# Shaping an antibody against ribosomal silencing factor RsfS

The target, bacterial RsfS: MNDLSNILNKIINELDSKKAINPVVLDTKGISSFSDYFIVASMDSERGVKALSEHINLLLKKELKIETKTDGLSSPSWVIIDTGDIMIHLFHKDAREYYQLESLWSNAGKQ

The starting antibody Fv: VH: QVQLVQSGAEVKKPGSSVKVSCKVSGGISKAYVINWVRQAPGQGLEWMGRILVLLNSTNYAQKFQGRVTITADESTSTAYMELSSLRSEDTAVYYCARHDLKYGEDIWGQGTMVTVSS VL: DIQMTQSPSSLSASVGDRVTITCQASQDIDDYLNWYQHKPGKAPNLLISDASRLQTGVPSRFSGSGSGTHFTFTISSLQPEDIATYYCQHHDLNTPDTFGQGTKLEIK

Here is the predicted structure of the unmutated complex.
């Protein structure tokens, strides 16, 4: 069984190896009713967001044995990968939603 | 087709509370913002507040701070607006509106008439 | 809360006319501004988001422009079905939203 800290580290390492922009972990316990953590990162193209999403889903399924629900692959300016305990948000770096949400996330606490 | 179906009309006494429900067909997504807007007779639209579902984050208009509570229950696909300490000037049609941040879609409920009278 | 002031409060125009409505924000809101159409007996209908982004299914005679504190909404050629009250609305996830007081549009 992987503990949550180990899972977070593996996801962050994969994001770094795939050149994701500014990957961060947010502790959302007590803020979000869905997840204990958000992971947020961006890519400089929608094609990059989609490809990164597919890599992360493969990591989760193959190495970590975690089932996920993914939304937004058909419009990949913002893709959400939901693992239950961890919610992964992948944005195009210029998405309007990214900028609006980033200021809200600054109050959730960064890792 | 997504629809927002609100609870029925209500008649309330001054000093009481009202809780209006808003059922979202197809469910409530994490990317939704649920806004509550009212219109009193002969008046314009007045924004009351919203919930950002992703973060369970609420914002309220200053006028309603302390009297309004907005919630969303994803398991029942229903959002709620509760307004307390009702006065006659709270007589209005109350709308819920869903904005989908991912796709930019804006869908409104049919409105709920709330009448406050002694 | 941010104050939104529309001008004019009402106007009357003929079919085919160009109609212009303005909206002034009490502080800089970038382009976080929507335009709504509200017809009697119906729920409000979003026409334009983010100052200039025309919503799907909205006729191209509707347009919006502006940023900062001054915004303009235009109907290039007024149609009979455009009788409504029009509202600007500041929208921002970080702050309370605000509607303008509305502009009632009538056909002569």
């Amino acid at each position: 069984m992987n503990d949550l800290s180990n899972i977070l580290n593996k996801i962050i390492n994969e994001l770094d190896s795939k050149k994701a922009i500014n990957p961060v972990v947010l502790d959302t316990k007590g803020i979000s009713s869905f997840s204990d953590y958000f992971i947020v990162a961006s890519m400089d193209s929608e094609r990059g967001v989609k490809a990164l999403s597919e890599h992360i889903n493969l990591l989760l399924k193959k190495e970590l044995k975690i089932e996920t629900k993914t939304d937004g692959l058909s419009s990949p300016s913002w893709v959400i990968i939901d693992t239950g305990d961890i919610m992964i948000h992948l944005f195009h770096k210029d998405a309007r939603e990214y900028y609006q949400l980033e200021s809200l996330w600054s109050n959730a606490g960064k890792q | 087709q997504v629809q927002l179906v609100q609870s029925g009309a209500e008649v309330k006494k001054p000093g009481s509370s009202v809780k209006v429900s808003c059922k979202v067909s197809g469910g409530i997504s994490k990317a939704y913002v649920i806004n509550w807007v009212r219109q009193a007779p002969g008046q314009g639209l007045e924004w009351m507040g919203r919930i950002l579902v992703l973060l369970n984050s609420t914002n309220y208009a200053q006028k309603f701070q302390g009297r309004v509570t907005i919630t969303a229950d994803e398991s029942t696909s229903t959002a709620y607006m509760e307004l307390s300490s009702l006065r006659s000037e709270d007589t209005a049609v109350y709308y819920c509106a869903r904005h989908d941040l991912k796709y930019g879609e804006d869908i409104w409920g049919q409105g709920t008439m709330v009448t406050v009278s002694s | 809360d941010i104050q939104m002031t529309q001008s004019p409060s009402s106007l009357s125009a003929s079919v085919g006319d160009r109609v212009t409505i303005t909206c002034q924000a009490s502080q800089d809101i970038d382009d976080y501004l929507n335009w709504y159409q509200h017809k009697p007996g119906k729920a409000p209908n979003l026409l334009i988001s983010d100052a200039s982004r025309l919503q799907t299914g909205v006729p191209s005679r509707f347009s919006g422009s502006g940023s900062g504190t001054h915004f303009t909404f235009t109907i290039s050629s007024l149609q009979p079905e455009d009788i409504a009250t029009y509202y600007c609305q500041h929208h921002d996830l970080n702050t309370p939203d605000t509607f303008g007081q509305g502009t009632k549009l009538e056909i002569k």

HC and LC mark the antibody's heavy and light chains, each numbered sequentially. All structures and outcomes here are computed predictions, not laboratory measurements.

The site combines a hydrophobic surface, including target Phe34, Phe38, Trp78 and Leu104, with polar residues such as Asp71, Asp82 and Gln100. Each round mutates the incumbent, the best design so far.

## The CDR3 loops and the light-chain edge

Q: What do HC S57N, HC K102I and LC H91S do?

A: HC Lys102 lies against target Asp71 and Trp78, hydrogen-bonding to the latter's backbone. HC Ser57 grazes target Leu104, and LC His91 has no stable contact. The variant scores far below the starting design. No reliable pose emerges to show which mutation is responsible.

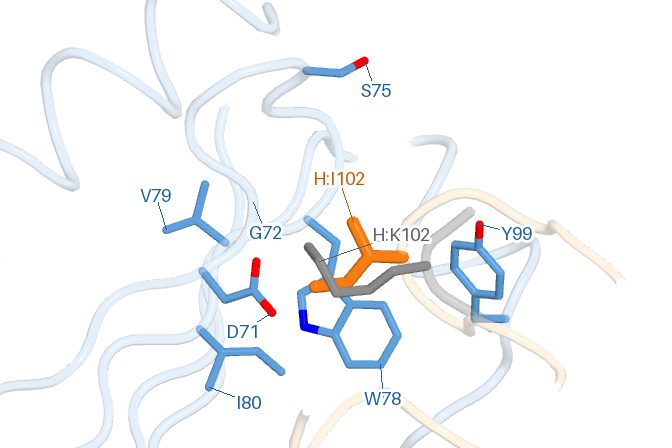
HC K102I near target Asp71 and Trp78, with the old side chain gray, the new one orange and the target blue. In every panel, a dashed line is a polar contact in that particular model; a bond that most other predictions lack is treated as absent in the text.

Q: How do HC L101I and LC L93F fare?

A: HC Leu101 rests on target Trp78, and LC Leu93 on target Gln100 and Leu101. The modelled interaction gets much weaker, with no dependable pose. Both replacements are hydrophobic, so shape may be the problem.

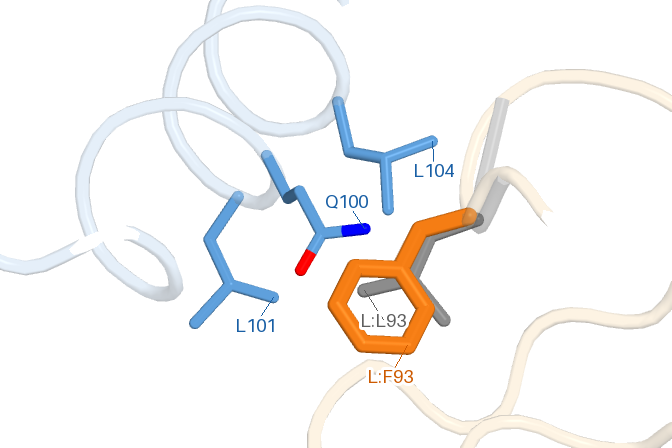
LC L93F beside target Gln100, Leu101 and Leu104.

Q: What about LC D31Q, D50E and L93M?

A: Both aspartates form salt bridges with target Arg96, while LC Leu93 meets target Gln100 and Leu101. This design scores far below the incumbent and cannot be placed reliably. Removing one charge and extending the other's reach may disturb the pairing, though methionine could also contribute.

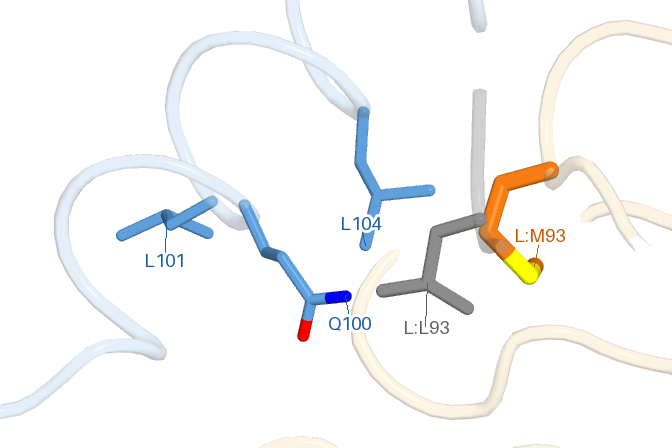
LC L93M beside target Gln100, Leu101 and Leu104.

Q: What follows from HC I28T, HC V53P and LC Y32R?

A: HC Ile28 has no stable contact, HC Val53 touches target Phe34, and LC Tyr32 lies against target Arg96 and Gln100. The modelled interaction gets much stronger, and all three mutations carry forward.

LC Arg32 rests on target Tyr98 and hydrogen-bonds to its backbone. HC Pro53 keeps the Phe34 contact, and HC Thr28 still has no steady partner. HC Leu54 gains target Phe34, HC Leu55 gains target Leu101, and HC Asn56 bonds to the target Ile31 backbone. Losses include LC Asp31's salt bridge and HC Lys102's bond to target Trp78. Proline may stiffen its loop while arginine repositions the light chain, but their effects are not separated.

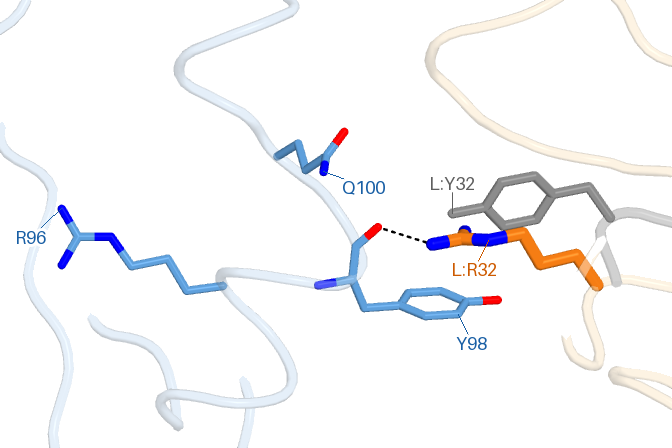
LC Y32R among target Arg96, Tyr98 and Gln100.

## CDR-H2 and the surrounding loops

Q: What happens with HC L55Y and LC L93E?

A: HC Leu55 nestles among target Ile31, Phe38, Leu101, Leu104 and Trp105. LC Leu93 now touches target Tyr99 and Leu104. The pair scores far below the new incumbent, without a trustworthy pose. Tyrosine may crowd the hydrophobic cluster, and glutamate's charge would be costly to bury.

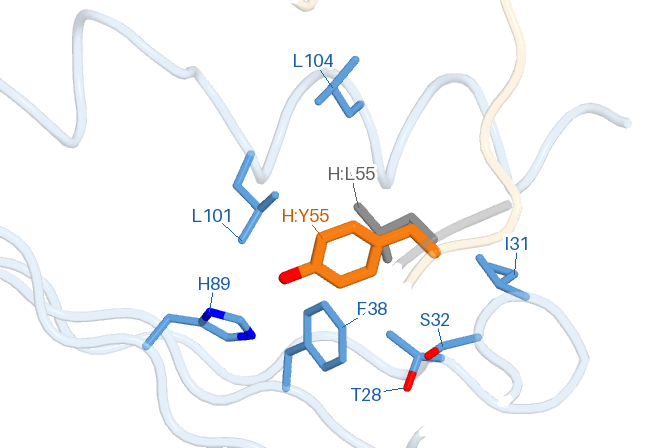
HC L55Y near target Ile31, Phe38 and Leu104.

Q: How does the design respond to HC V33T, S57N and K102P?

A: HC Val33 lacks a steady contact, and HC Ser57 brushes target Leu104. HC Lys102 rests on target Trp78 and now holds Asp71 through a salt bridge and a bond to its backbone. The modelled interaction becomes far weaker. The pose is uncertain, but proline cannot make those bonds and may distort CDR-H3.

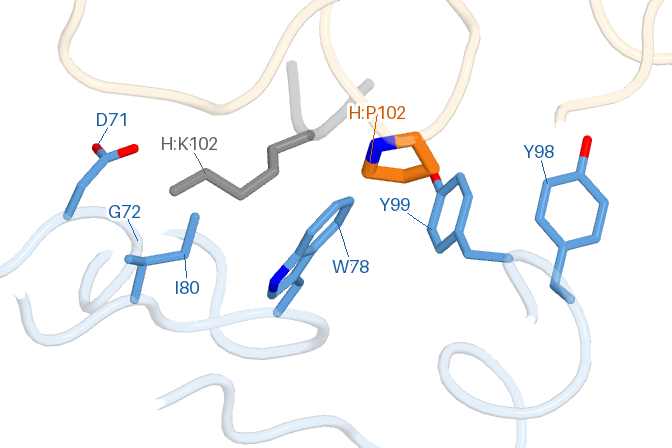
HC K102P near target Asp71, Trp78 and Ile80.

Q: Where do HC P53F, HC L55I and LC R32I lead?

A: HC Pro53 meets target Phe34, HC Leu55 fills the hydrophobic cluster, and LC Arg32 holds target Tyr98. The result scores far below the incumbent and has no settled pose. Isoleucine cannot reproduce arginine's side-chain hydrogen bond, and the HC mutations may spoil the fit of CDR-H2.

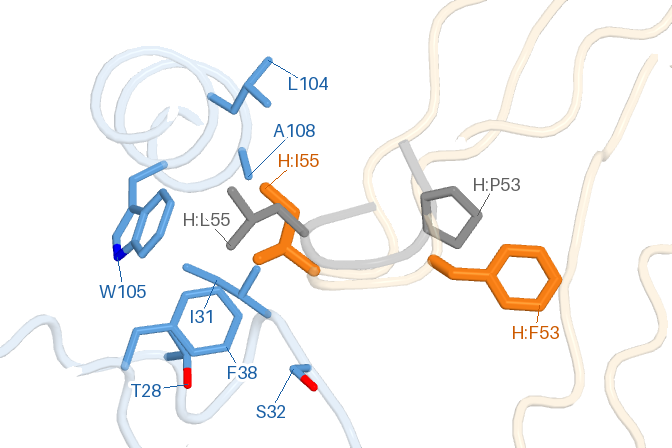
HC L55I and P53F with target Ile31, Phe38 and Trp105.

Q: What comes of HC K102R, LC R32K and LC H91G?

A: HC Lys102 pairs with target Asp71, while LC Arg32 bonds to target Tyr98 and LC His91 skims it. The modelled interaction gets much weaker, leaving no clear pose. Both positive charges survive, so side-chain geometry may matter, or glycine may loosen CDR-L3.

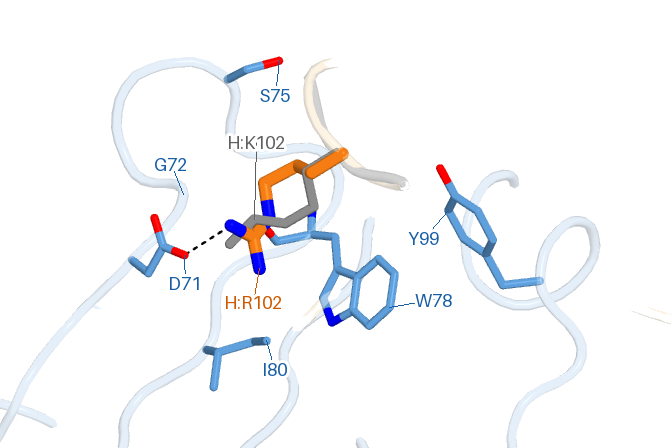
HC K102R near target Asp71 and Trp78.

Q: And HC P53Q, HC L101V and LC R32Y?

A: HC Pro53 touches target Phe34, and LC Arg32 engages target Tyr98. HC Leu101 lies against target Trp78 and Tyr99, its backbone bonding to the latter. The variant scores far below the incumbent, with its placement unresolved. Valine may be too short for both rings, and the other mutations remove residues that arrived with the earlier gain.

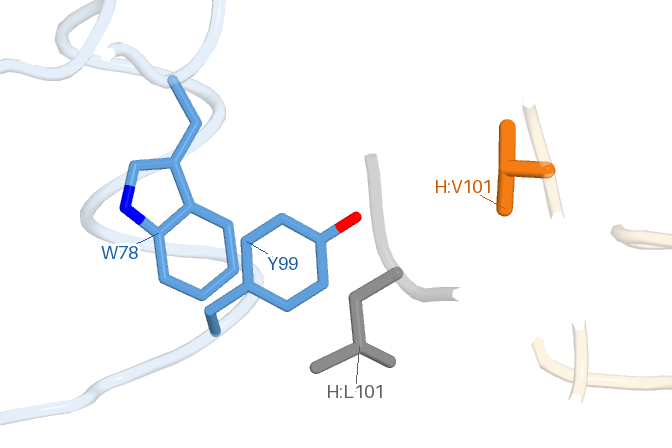
HC L101V beside target Trp78 and Tyr99.

Q: What is the effect of HC L54F with LC L93F?

A: HC Leu54 contacts target Phe34, Phe38 and Met87, and its backbone bonds to target Ser32. LC Leu93 meets target Tyr99 and Leu104. A far weaker modelled interaction results, with no reliable pose. Rigid rings may fit poorly where leucines sit, though neither is tested alone.

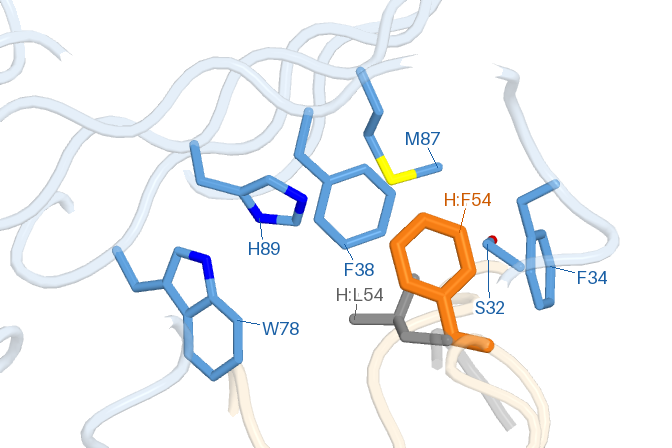
HC L54F among target Phe34, Phe38 and Met87.

Q: How do HC L54N, HC Y103D and LC D31E compare?

A: HC Leu54 covers the patch around target Phe38, and LC Asp31 grazes target Tyr98. HC Tyr103 touches target Ser75 and hydrogen-bonds to Asp71 and the Gly72 backbone. This combination scores far below the incumbent and lacks a convincing pose. Asparagine probably suits the oily patch poorly, and the new aspartate could repel target Asp71.

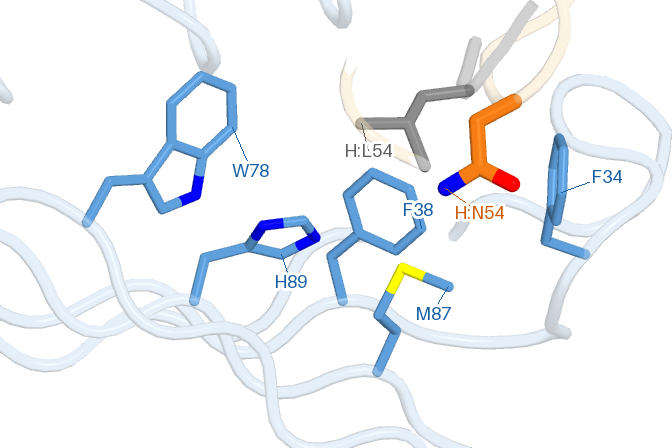
HC L54N among target Phe34, Phe38 and Met87.

Q: What do HC L55R and LC L93I bring?

A: Both leucines touch target Leu104, with HC Leu55 set in the hydrophobic cluster. The modelled interaction gets far weaker, and the new contacts cannot be assigned. Burying arginine's charge is a likely penalty, and isoleucine's different branching may add to it.

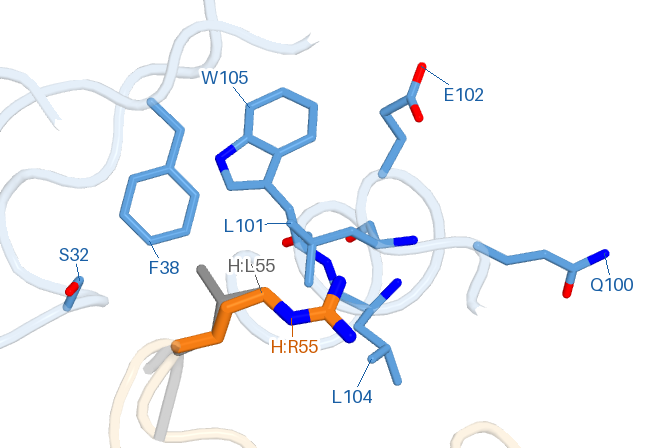
HC L55R near target Phe38, Leu104 and Trp105.

## Around target Asp71, Trp78 and Leu104

Q: What results from HC L55I, HC Y103N and LC N94D?

A: HC Leu55 occupies its cluster, and HC Tyr103 bonds to target Asp71 and Gly72. LC Asn94 touches target Leu104 and bonds to Gln100 and the Tyr99 backbone. The design scores far below the incumbent, with no dependable pose. Asparagine may lack tyrosine's reach, aspartate loses a hydrogen-bond donor, and isoleucine may misfit the cluster.

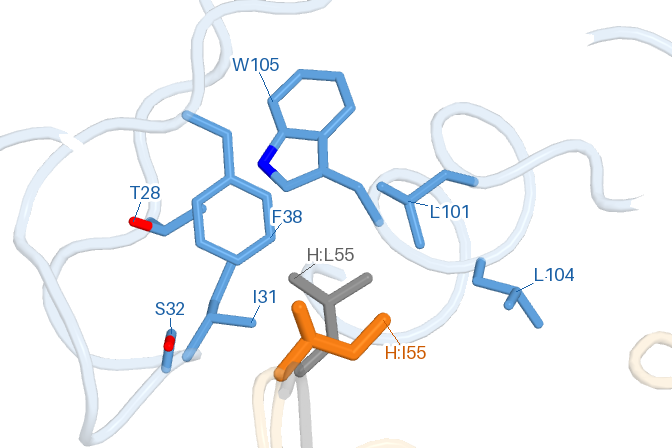
HC L55I near target Ile31, Phe38 and Leu104.

Q: How do HC K102I and LC N94Q perform?

A: HC Lys102 pairs with target Asp71 and rests on Trp78, while LC Asn94 bonds to target Tyr99 and Gln100. The modelled interaction gets stronger, making this the incumbent.

HC Ile102 trades the salt bridge for hydrophobic contact with target Trp78 and Ile80. LC Gln94 bonds to target Ser103 and the Tyr99 and Gln100 backbones, still touching Leu104. HC Asn56 loses its bond to target Ile31. Better packing, glutamine's longer reach or both may explain the gain. HC K102I also appears in the first round, so its value seems to depend on the accompanying residues.

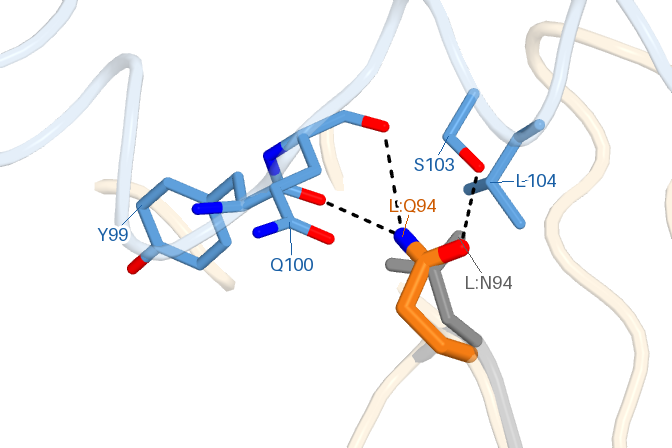
LC N94Q beside target Tyr99, Gln100, Ser103 and Leu104.

Q: What changes with HC L52F, HC S57N and LC D31N?

A: All three original residues make only glancing contact: HC Leu52 with target Leu101 and Leu104, HC Ser57 with target Leu104, and LC Asp31 with target Tyr98. The variant scores above the incumbent and replaces it.

HC Phe52 now settles against both target leucines, while the two asparagines remain peripheral. HC Ser29 gains contact with target Asp71, and HC Tyr103 leaves target Ser75. The larger ring plausibly fills spare room, although its contribution is not isolated.

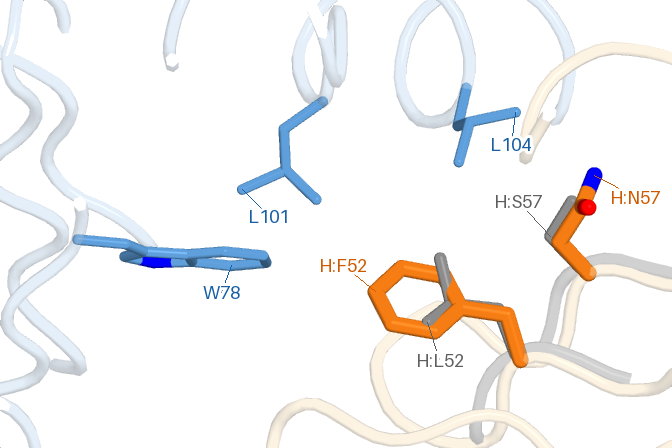
HC L52F and S57N with target Trp78, Leu101 and Leu104.

## The whole interface

The best design combines HC I28T, L52F, V53P, S57N and K102I with LC D31N, Y32R and N94Q. It scores far above the start, and its interface is confidently predicted.

Its sequence: VH: QVQLVQSGAEVKKPGSSVKVSCKVSGGTSKAYVINWVRQAPGQGLEWMGRIFPLLNNTNYAQKFQGRVTITADESTSTAYMELSSLRSEDTAVYYCARHDLIYGEDIWGQGTMVTVSS VL: DIQMTQSPSSLSASVGDRVTITCQASQDIDNRLNWYQHKPGKAPNLLISDASRLQTGVPSRFSGSGSGTHFTFTISSLQPEDIATYYCQHHDLQTPDTFGQGTKLEIK

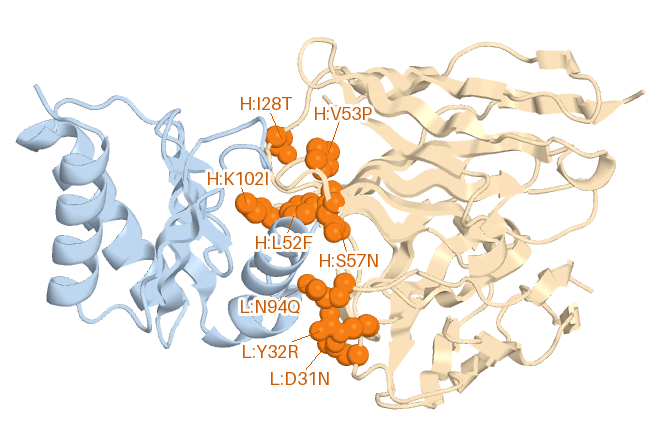
The final complex, with the target pale blue, the binder pale orange and the mutated side chains as orange spheres.

The predictions favor a closely fitted hydrophobic core. HC Pro53 and Leu54 cover target Phe34, while HC Phe52 and Leu55 cover target Leu101 and Leu104, with LC Leu93 alongside. HC Leu101 and Ile102 supply aliphatic contact with target Trp78.

Around that core, they favor polar side chains with enough reach: HC Lys30 to target Asp82, HC Tyr103 to target Asp71, and LC Arg32 and Gln94 to the target backbone from Tyr98 to Gln100.

They disfavor replacing the leucines at HC 54, 55 and 101 or LC 93. Every variant that does so scores far lower, even with similar hydrophobic residues, though always alongside other mutations. Added bulk appears better placed where contact is loose, as at HC 52, than where a leucine already fits.